# Stepwise swaps in a minibinder against a DUF309 protein

The target is a DUF309 domain-containing protein from Arcobacteraceae.

Target sequence: MDINLQLEEIILLLDQNKFVESHDIFEELWRKYKNNESTRKESFILKAFVNGSVSIELYKMQRFEHCSNVWNTYKKYEYLIDEIDSLNKKNYQKIKEIIYEKREKTIK

Starting binder sequence: SERRREEIREIIERIEFLLRFMRFLLEDMGDDSDLDDNADNERLFRDSLRITEEELEELRRVMQ

Predicted complex (target, then binder):
């Protein structure tokens, strides 16, 4: 089972800074993937992306301790993107790039 | 004022976003995946929500 169409929608939403809309899709995909043994490992990647995108919004809210804590969760699971053998891998890599881009623009 | 009304709208949007993240966090905690991390995240989330709600209450008081 792959989710590339949904991930491509997320990529467009993140590029437009529509973090609420992207969060709703991430959560839906995470819930679907965590309940299936064959996709459970990728659900941690989706959880990382939720935390990564939320960290950006927390920084804008000046909740810096909370931002740092949530970013640590992103960093905890980020390595799985390189380890998984999945049709979704290319889009995970794109989302990672966007999260770093948006974070750098927000923090600077 | 019109500026004050926009500030309130922005704060409400931040509260709604924090509530979405809280929903995600509570569901994740139910799966028992990283309980220690989730406990810190829940405390920090509750603090962020409380601070944002206090900002809203102050703005509403000033606007009358």
């Amino acid at each position: 089972m792959d989710i590339n169409l949904q991930l491509e929608e997320i990529i467009l939403l993140l590029d437009q800074n529509k973090f609420v809309e992207s969060h709703d899709i991430f959560e839906e995909l995470w819930r679907k993937y965590k309940n299936n043994e064959s996709t459970r490992k990728e659900s941690f990647i989706l959880k990382a992306f939720v935390n990564g995108s939320v960290s950006i919004e927390l920084y804008k809210m000046q909740r810096f301790e909370h931002c740092s804590n949530v970013w640590n969760t992103y960093k905890k699971y980020e390595y799985l993107i390189d380890e998984i053998d999945s049709l979704n891998k290319k889009n995970y890599q794109k989302i990672k790039e966007i999260i770093y881009e948006k974070r750098e623009k927000t923090i600077k | 004022s019109e500026r004050r009304r926009e500030e309130i709208r922005e704060i409400i949007e931040r509260i709604e976003f924090l509530l979405r993240f809280m929903r995600f966090l509570l569901e994740d905690m139910g799966d028992d995946s990283d309980l220690d991390d989730n406990a810190d995240n829940e405390r920090l989330f509750r603090d962020s929500l409380r601070i944002t709600e206090e900002e809203l209450e102050e703005l509403r008081r000033v606007m009358q």

All structures and binding outcomes here are computational predictions, and none was measured in an assay.

## Step 1: E6R

Glu6, in the binder's first helix, had no lasting contact with the target. With E6R, predicted binding was unchanged from the starting design, which remained the working design. Arg6 made no contact either, so the reversed charge probably lay too far from the interface to matter.

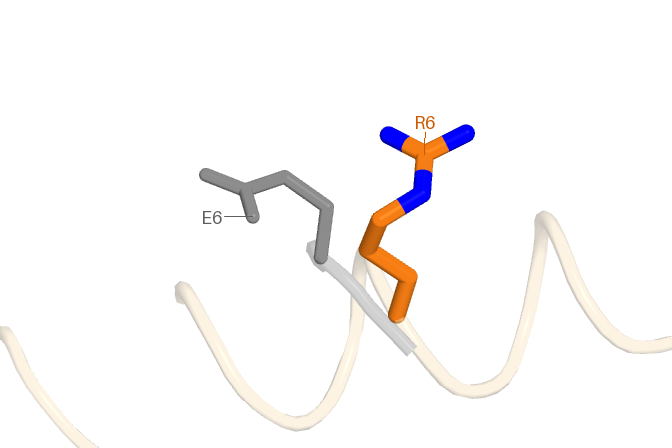
E6R, with the old side chain gray and the new one orange; target residues, blue in these close-ups, are too distant to appear here. In every panel, a dashed line is a polar contact in that particular model; the text goes by what most predictions agree on, which may be fewer bonds.

## Step 2: F21T

Phe21, also in the first helix, rested on a hydrophobic patch formed by the target's Val50, Val54 and Val70. After F21T, the complex was predicted to form about as readily, and the swap was not kept.

Thr21 reached only the target's His23 and Val54. Meanwhile, the binder's Arg14 left target Met61 for a salt bridge with target Glu57, and binder Ile15 took up Met61. These adjustments may have offset the loss of the ring.

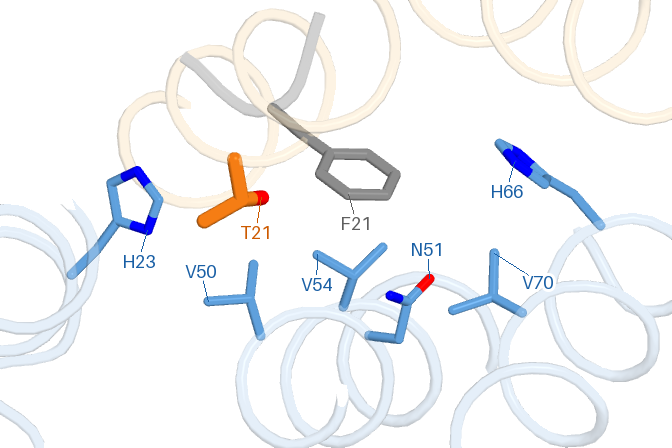
F21T beside the target's His23, Val50, Asn51, Val54, His66 and Val70.

## Step 3: F21I

The same Phe21, on the same valine patch, was changed to isoleucine. Predicted engagement of the target intensified, and F21I entered the working design.

Ile21 lay against the target's His23 and Val54, and the binder shifted. Its Ile15, Leu18 and Met22 met target Met61, Leu58 and His66, respectively, while its Phe17 left target Val54 and Glu57. Threonine had touched the same residues as isoleucine without a gain, so the benefit may have come from the greasier side chain together with the new pose.

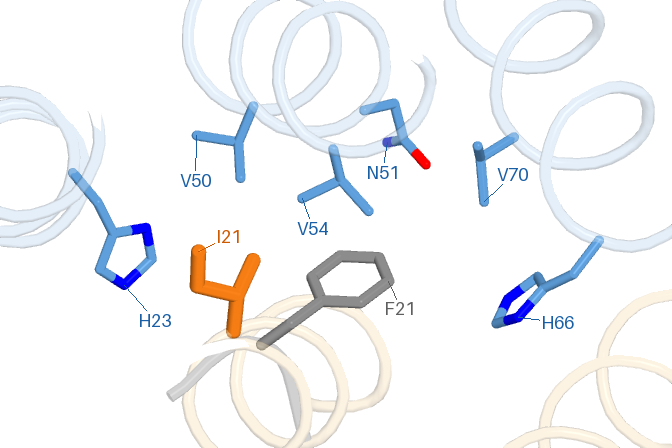
F21I with the target's His23, Val50, Asn51, Val54, His66 and Val70.

## Step 4: D31S

Asp31, at the end of the binder's first helix, only grazed the target's Arg40. When D31S was introduced, modelled binding improved, and the swap was carried forward.

Ser31 formed a hydrogen bond with target Lys34. The pose moved again, returning binder Phe17 to target Val54 and Glu57 at the cost of the contacts that Ile15 and Leu18 had gained. A small, neutral side chain may have let this acid-rich stretch of the binder settle more comfortably.

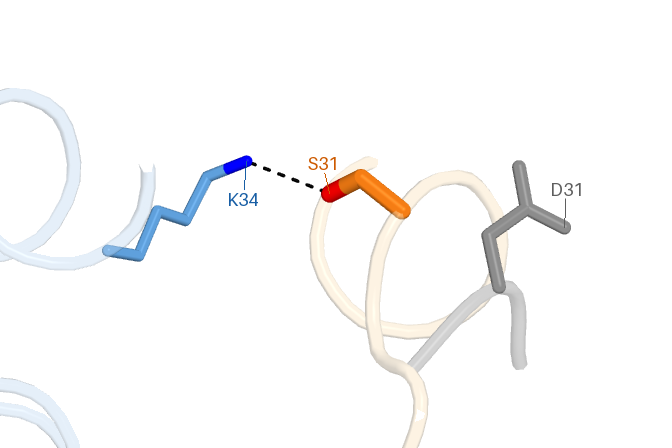
D31S near the target's Lys34, with the old binder laid onto the new pose.

## Step 5: R20S

Arg20, in the binder's first helix, formed a salt bridge with the target's Asp24. With R20S present, the binder's predicted hold tightened, and the swap joined the working design.

Ser20 made hydrogen bonds to target His23 and Glu27, and binder Phe17 extended its packing to target His23 and Met61. An exposed salt bridge often contributes little, because water competes for both charges. Shortening the side chain plausibly let the helix seat better.

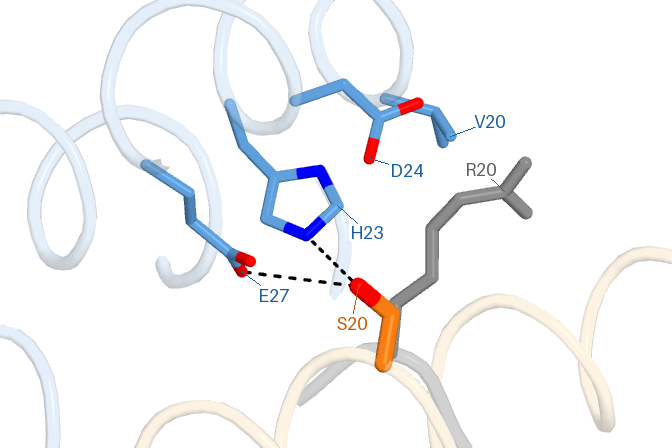
R20S among the target's Val20, His23, Asp24 and Glu27.

## Step 6: N38Y

Asn38, in the binder's second helix, had no regular partner on the target. N38Y yielded a predicted equivalent of the working design and was set aside. Tyr38 found no partner either, presumably leaving its ring with nothing to bury against. The hydrogen bond from binder Ser20 to target Glu27 disappeared at no evident cost.

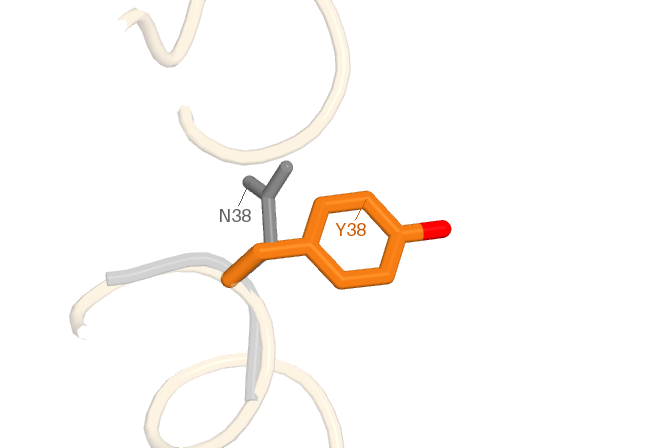
N38Y, with no target residue near enough to be drawn.

## Step 7: N41D

Asn41, further along the second helix, likewise made no persistent target contact. With N41D, predicted binding deteriorated sharply relative to the working design, and Asn41 stayed.

Asp41 did form a salt bridge with the target's Lys76, but the pose shifted and binder Phe17 lost target Val54, Glu57 and Met61. The new charge may have drawn the binder into a poorer fit overall. A new ion pair is best judged alongside whatever it displaces.

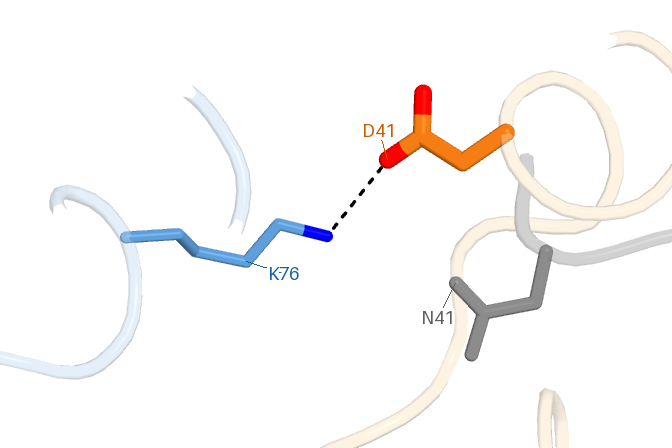
N41D near the target's Lys76, with the old binder superimposed on the new pose.

## Step 8: S48I

Ser48, in the binder's second helix, formed a hydrogen bond with the target's His66. After S48I, the complex was predicted to form less readily, so serine was retained.

Ile48 merely brushed target Leu58. Binder Leu44 also lost target Asn69, and binder Ser31 lost its bond to target Lys34. The likely problem was giving up a well-placed hydroxyl for bulk that found little to pack against.

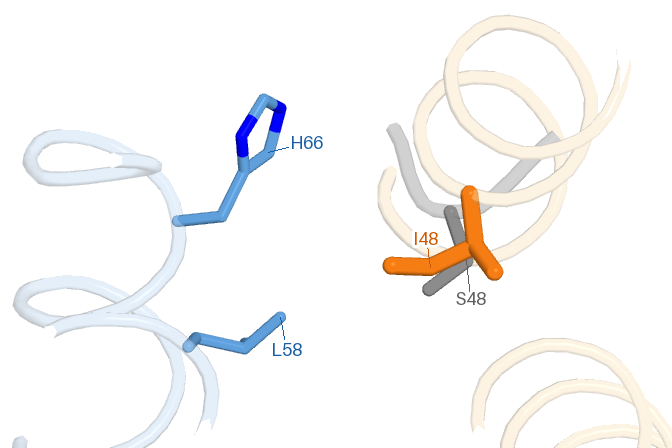
S48I beside the target's Leu58 and His66.

## Step 9: I21F+D47E+S48A

In the working design, Ile21 touched the target's Val54, while Asp47 packed against target His66 and Ser48 hydrogen-bonded to it. Predicted engagement by the I21F+D47E+S48A variant waned greatly, and none of these swaps was kept.

Phe21 spread across the target's His23, Val50, Asn51, Val54 and Val70. However, Glu47 and Ala48 had no stable contacts, and binder Leu44 also left target His66. Losing the grip on that histidine is a plausible explanation, consistent with step 8, although no single swap can be blamed.

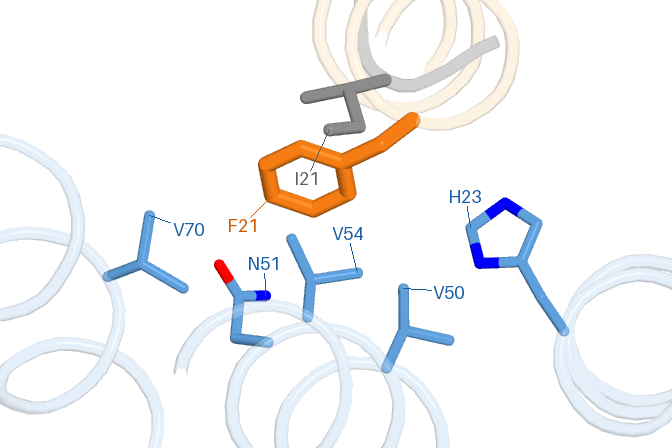
The I21F swap with the target's His23, Val50, Asn51, Val54 and Val70.

## Step 10: I51Q

Ile51, in the binder's second helix, lay against the target's Arg63 and His66. When I51Q was introduced, modelled binding was severely weakened, and the swap was dropped.

Gln51 kept only Arg63. The binder moved, and its Phe17 again lost target Val54, Glu57 and Met61. Isoleucine's branched hydrocarbon probably braced this end of the interface in a way that flexible, polar glutamine could not.

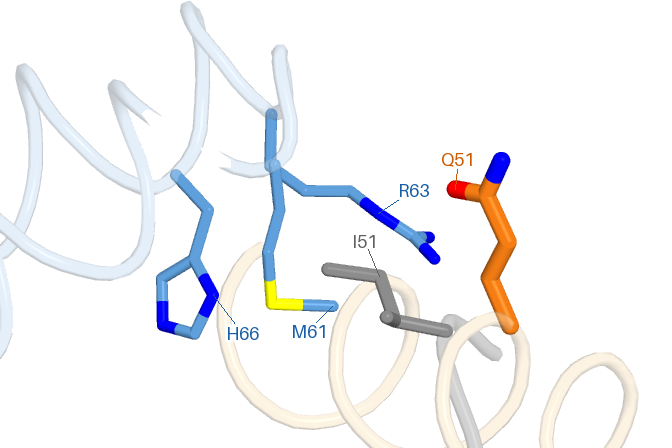
I51Q near the target's Met61, Arg63 and His66.

## Step 11: I21F+S33D+E42A

Ile21 touched the target's Val54, Ser33 in the binder's loop touched target Phe44, and Glu42 in the second helix had no steady partner. With I21F+S33D+E42A in place, the predicted hold tightened, and all three swaps entered the working design.

Phe21 covered the target's Val50, Asn51, Val54 and Val70, while Asp33 and Ala42 made no lasting contact. Binder Asp32 gained a salt bridge with target Lys47, and binder Ser31 traded target Lys34 for a backbone hydrogen bond with Arg40. Fuller coverage of the valines and a rearranged loop could both have helped, but the credit cannot be divided. Since isoleucine had outperformed phenylalanine in step 3, the preferred residue at 21 may depend on the rest of the binder.

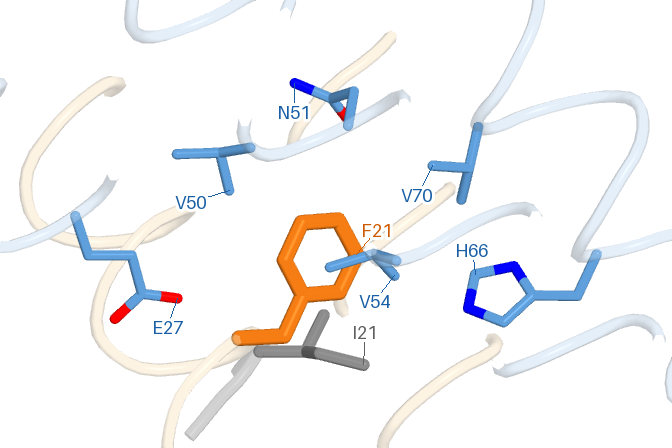
The I21F swap amid the target's Glu27, Val50, Asn51, Val54, His66 and Val70.

## Step 12: R43Q

Arg43, in the binder's second helix, skimmed the target's Asn69. R43Q gave a binder predicted to match the working design, and it was not adopted. Gln43 had no consistent contact, suggesting that the arginine had contributed little in this pose.

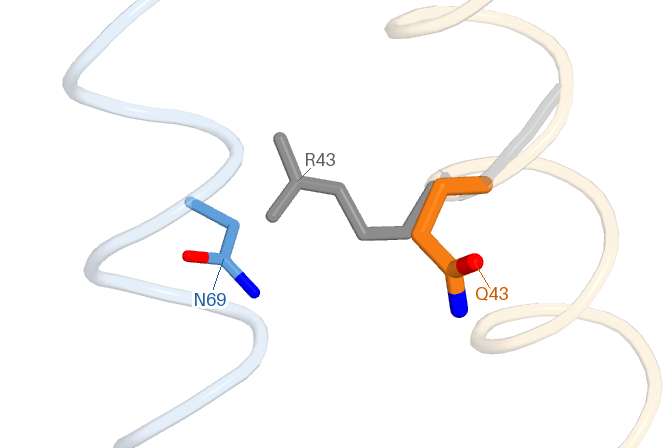
R43Q near the target's Asn69.

## Step 13: R14H+F21Y+F24M

Along the first helix, Arg14 rested on the target's Met61, Phe21 on the valine patch and Asn51, and Phe24 on target Glu27, Trp30, Lys47 and Val50. With R14H+F21Y+F24M, predicted binding stayed about level, and the working design stood.

His14 kept Met61 and added a hydrogen bond to target Glu57. Tyr21 kept the valines and hydrogen-bonded to Asn51, while Met24 touched the same residues as Phe24. The preserved packing probably explains the tolerance, although opposing effects could have cancelled.

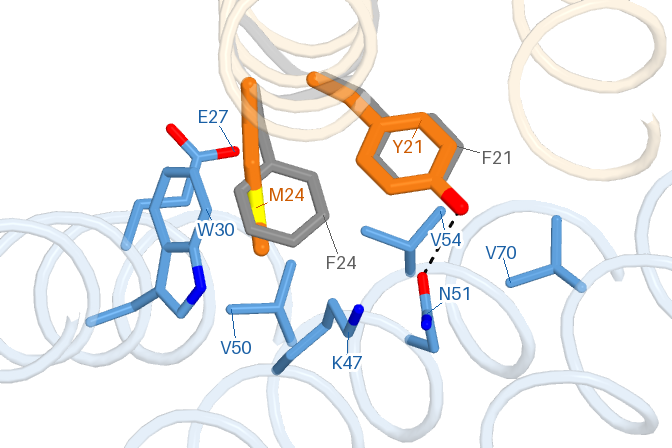
F21Y and F24M with the target's Glu27, Trp30, Lys47, Val50, Asn51, Val54 and Val70.

## Step 14: D34E

Asp34, in the binder's loop, made only glancing contact with the target's Lys76. After D34E, the complex was expected to form as readily as before, and the swap was left out.

Glu34 had no settled partner. Binder Asp32 and Asp37 lost their salt bridges to target Lys47, while binder Asp33 gained one with target Arg40. The acidic loop seemed able to exchange one basic partner for another.

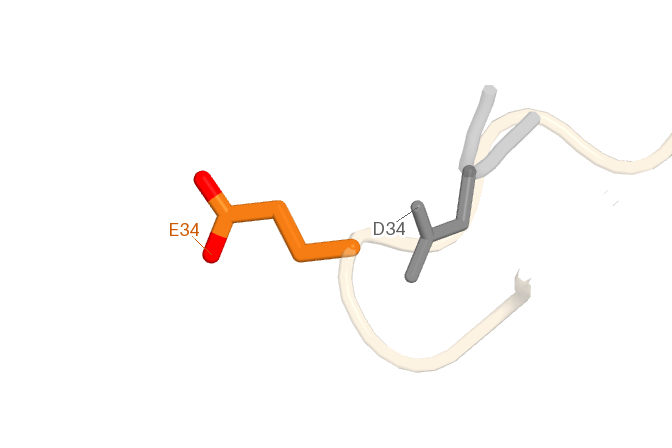
D34E, with the old binder laid onto the new pose and no target residue within drawing range.

## Step 15: E27D

The binder's Glu27, in the first helix, packed against target Trp30 and formed a salt bridge with target Arg31. Predicted engagement by the E27D variant persisted unchanged, so glutamate stayed. Asp27 kept both interactions, suggesting that either length of acid could reach.

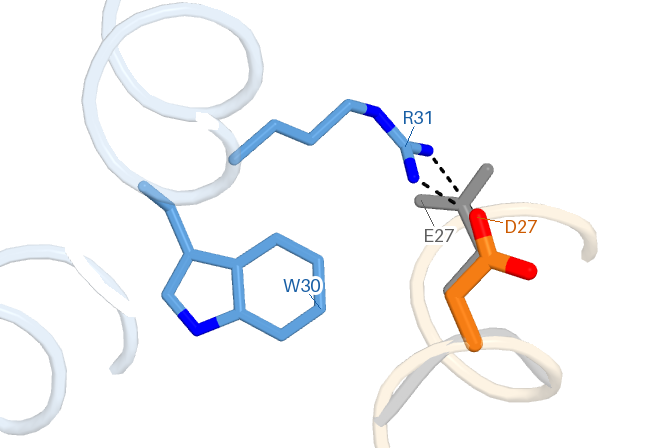
E27D beside the target's Trp30 and Arg31.

## Step 16: F21A

The binder's Phe21 covered the target's Val50, Asn51, Val54 and Val70. When F21A was introduced, predicted binding weakened, and phenylalanine was retained.

Ala21 scarcely reached target His23, Glu27 and Val54. Binder Ser31 and Asp32 also lost their links to target Arg40 and Lys47. Threonine and isoleucine had at least packed on Val54 in earlier backgrounds, whereas a lone methyl group was probably too small.

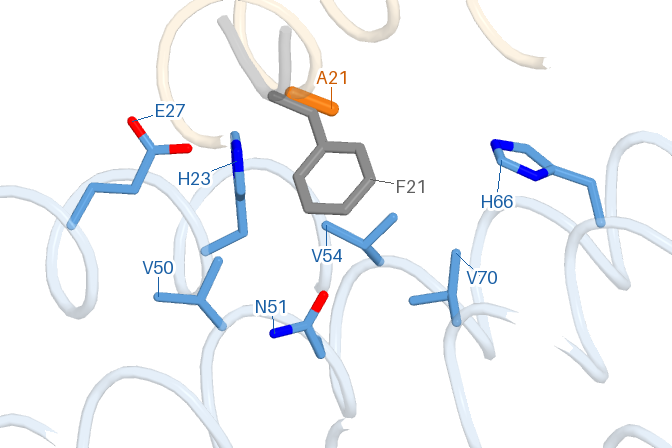
F21A with the target's His23, Glu27, Val50, Asn51, Val54, His66 and Val70.

## Step 17: D40G

Asp40, in the binder's second helix, had no enduring target contact. With D40G present, the predicted hold stayed much the same, and the swap was not kept.

Gly40 made no contact either. As in step 14, binder Asp32 and Asp37 released target Lys47 while binder Asp33 paired with target Arg40, again suggesting interchangeable salt bridges.

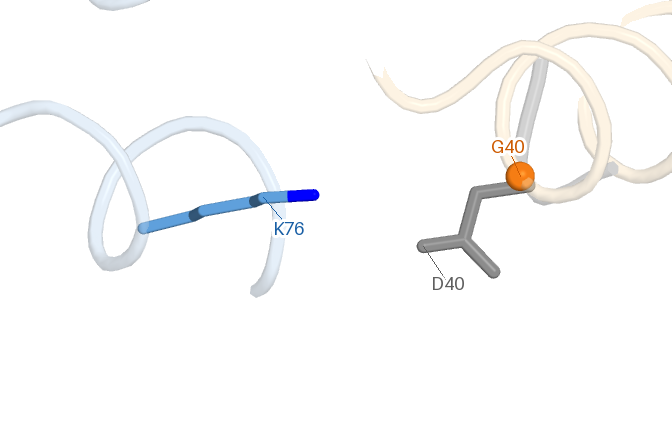
D40G near the target's Lys76.

## The resulting design

The best design was the one from step 11. It carried R20S+D31S+S33D+E42A, with position 21 back at its original phenylalanine. It was predicted to bind far better than the starting design, with a confidently modelled interface.

Final binder sequence: SERRREEIREIIERIEFLLSFMRFLLEDMGSDDDLDDNADNARLFRDSLRITEEELEELRRVMQ

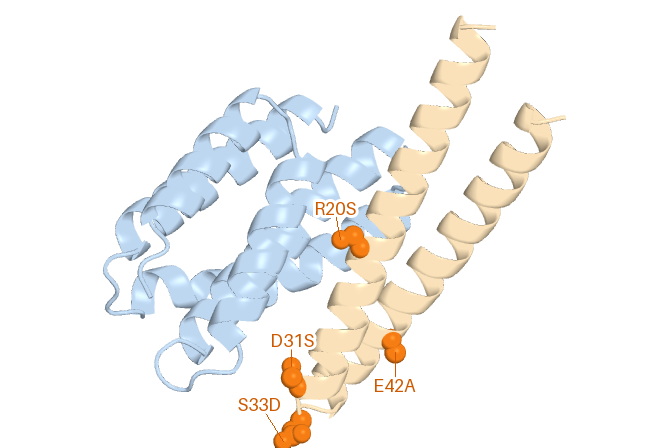
The whole final complex, with the target pale blue, the binder pale orange and side chains that differ from the start as orange spheres.

## What this target wants from a binder

The predictions favored a hydrophobic face on the first helix. Binder Phe17 spanned the target's Val20, His23, Val54, Glu57 and Met61, Phe21 covered Val50, Val54 and Val70, and Phe24 lay against Trp30 and Lys47. Position 21 accepted several side chains, depending on context, but alanine fell short. Small, polar serine was favored over the original charged residues at binder positions 20 and 31.

On the second helix, the predictions favored keeping Leu44, Asp47, Ser48 and Ile51 around the target's His66, particularly a small hydrogen-bonding residue at 48 and a hydrophobic one at 51. Around the edges, binder acids complemented the target's Arg31, Lys47, Arg63 and Lys76, although the loop's individual pairings appeared replaceable.

The predictions argued against aspartate at binder position 41, isoleucine at 48, glutamine at 51 and, more generally, swaps that gave up contact with the target's His66.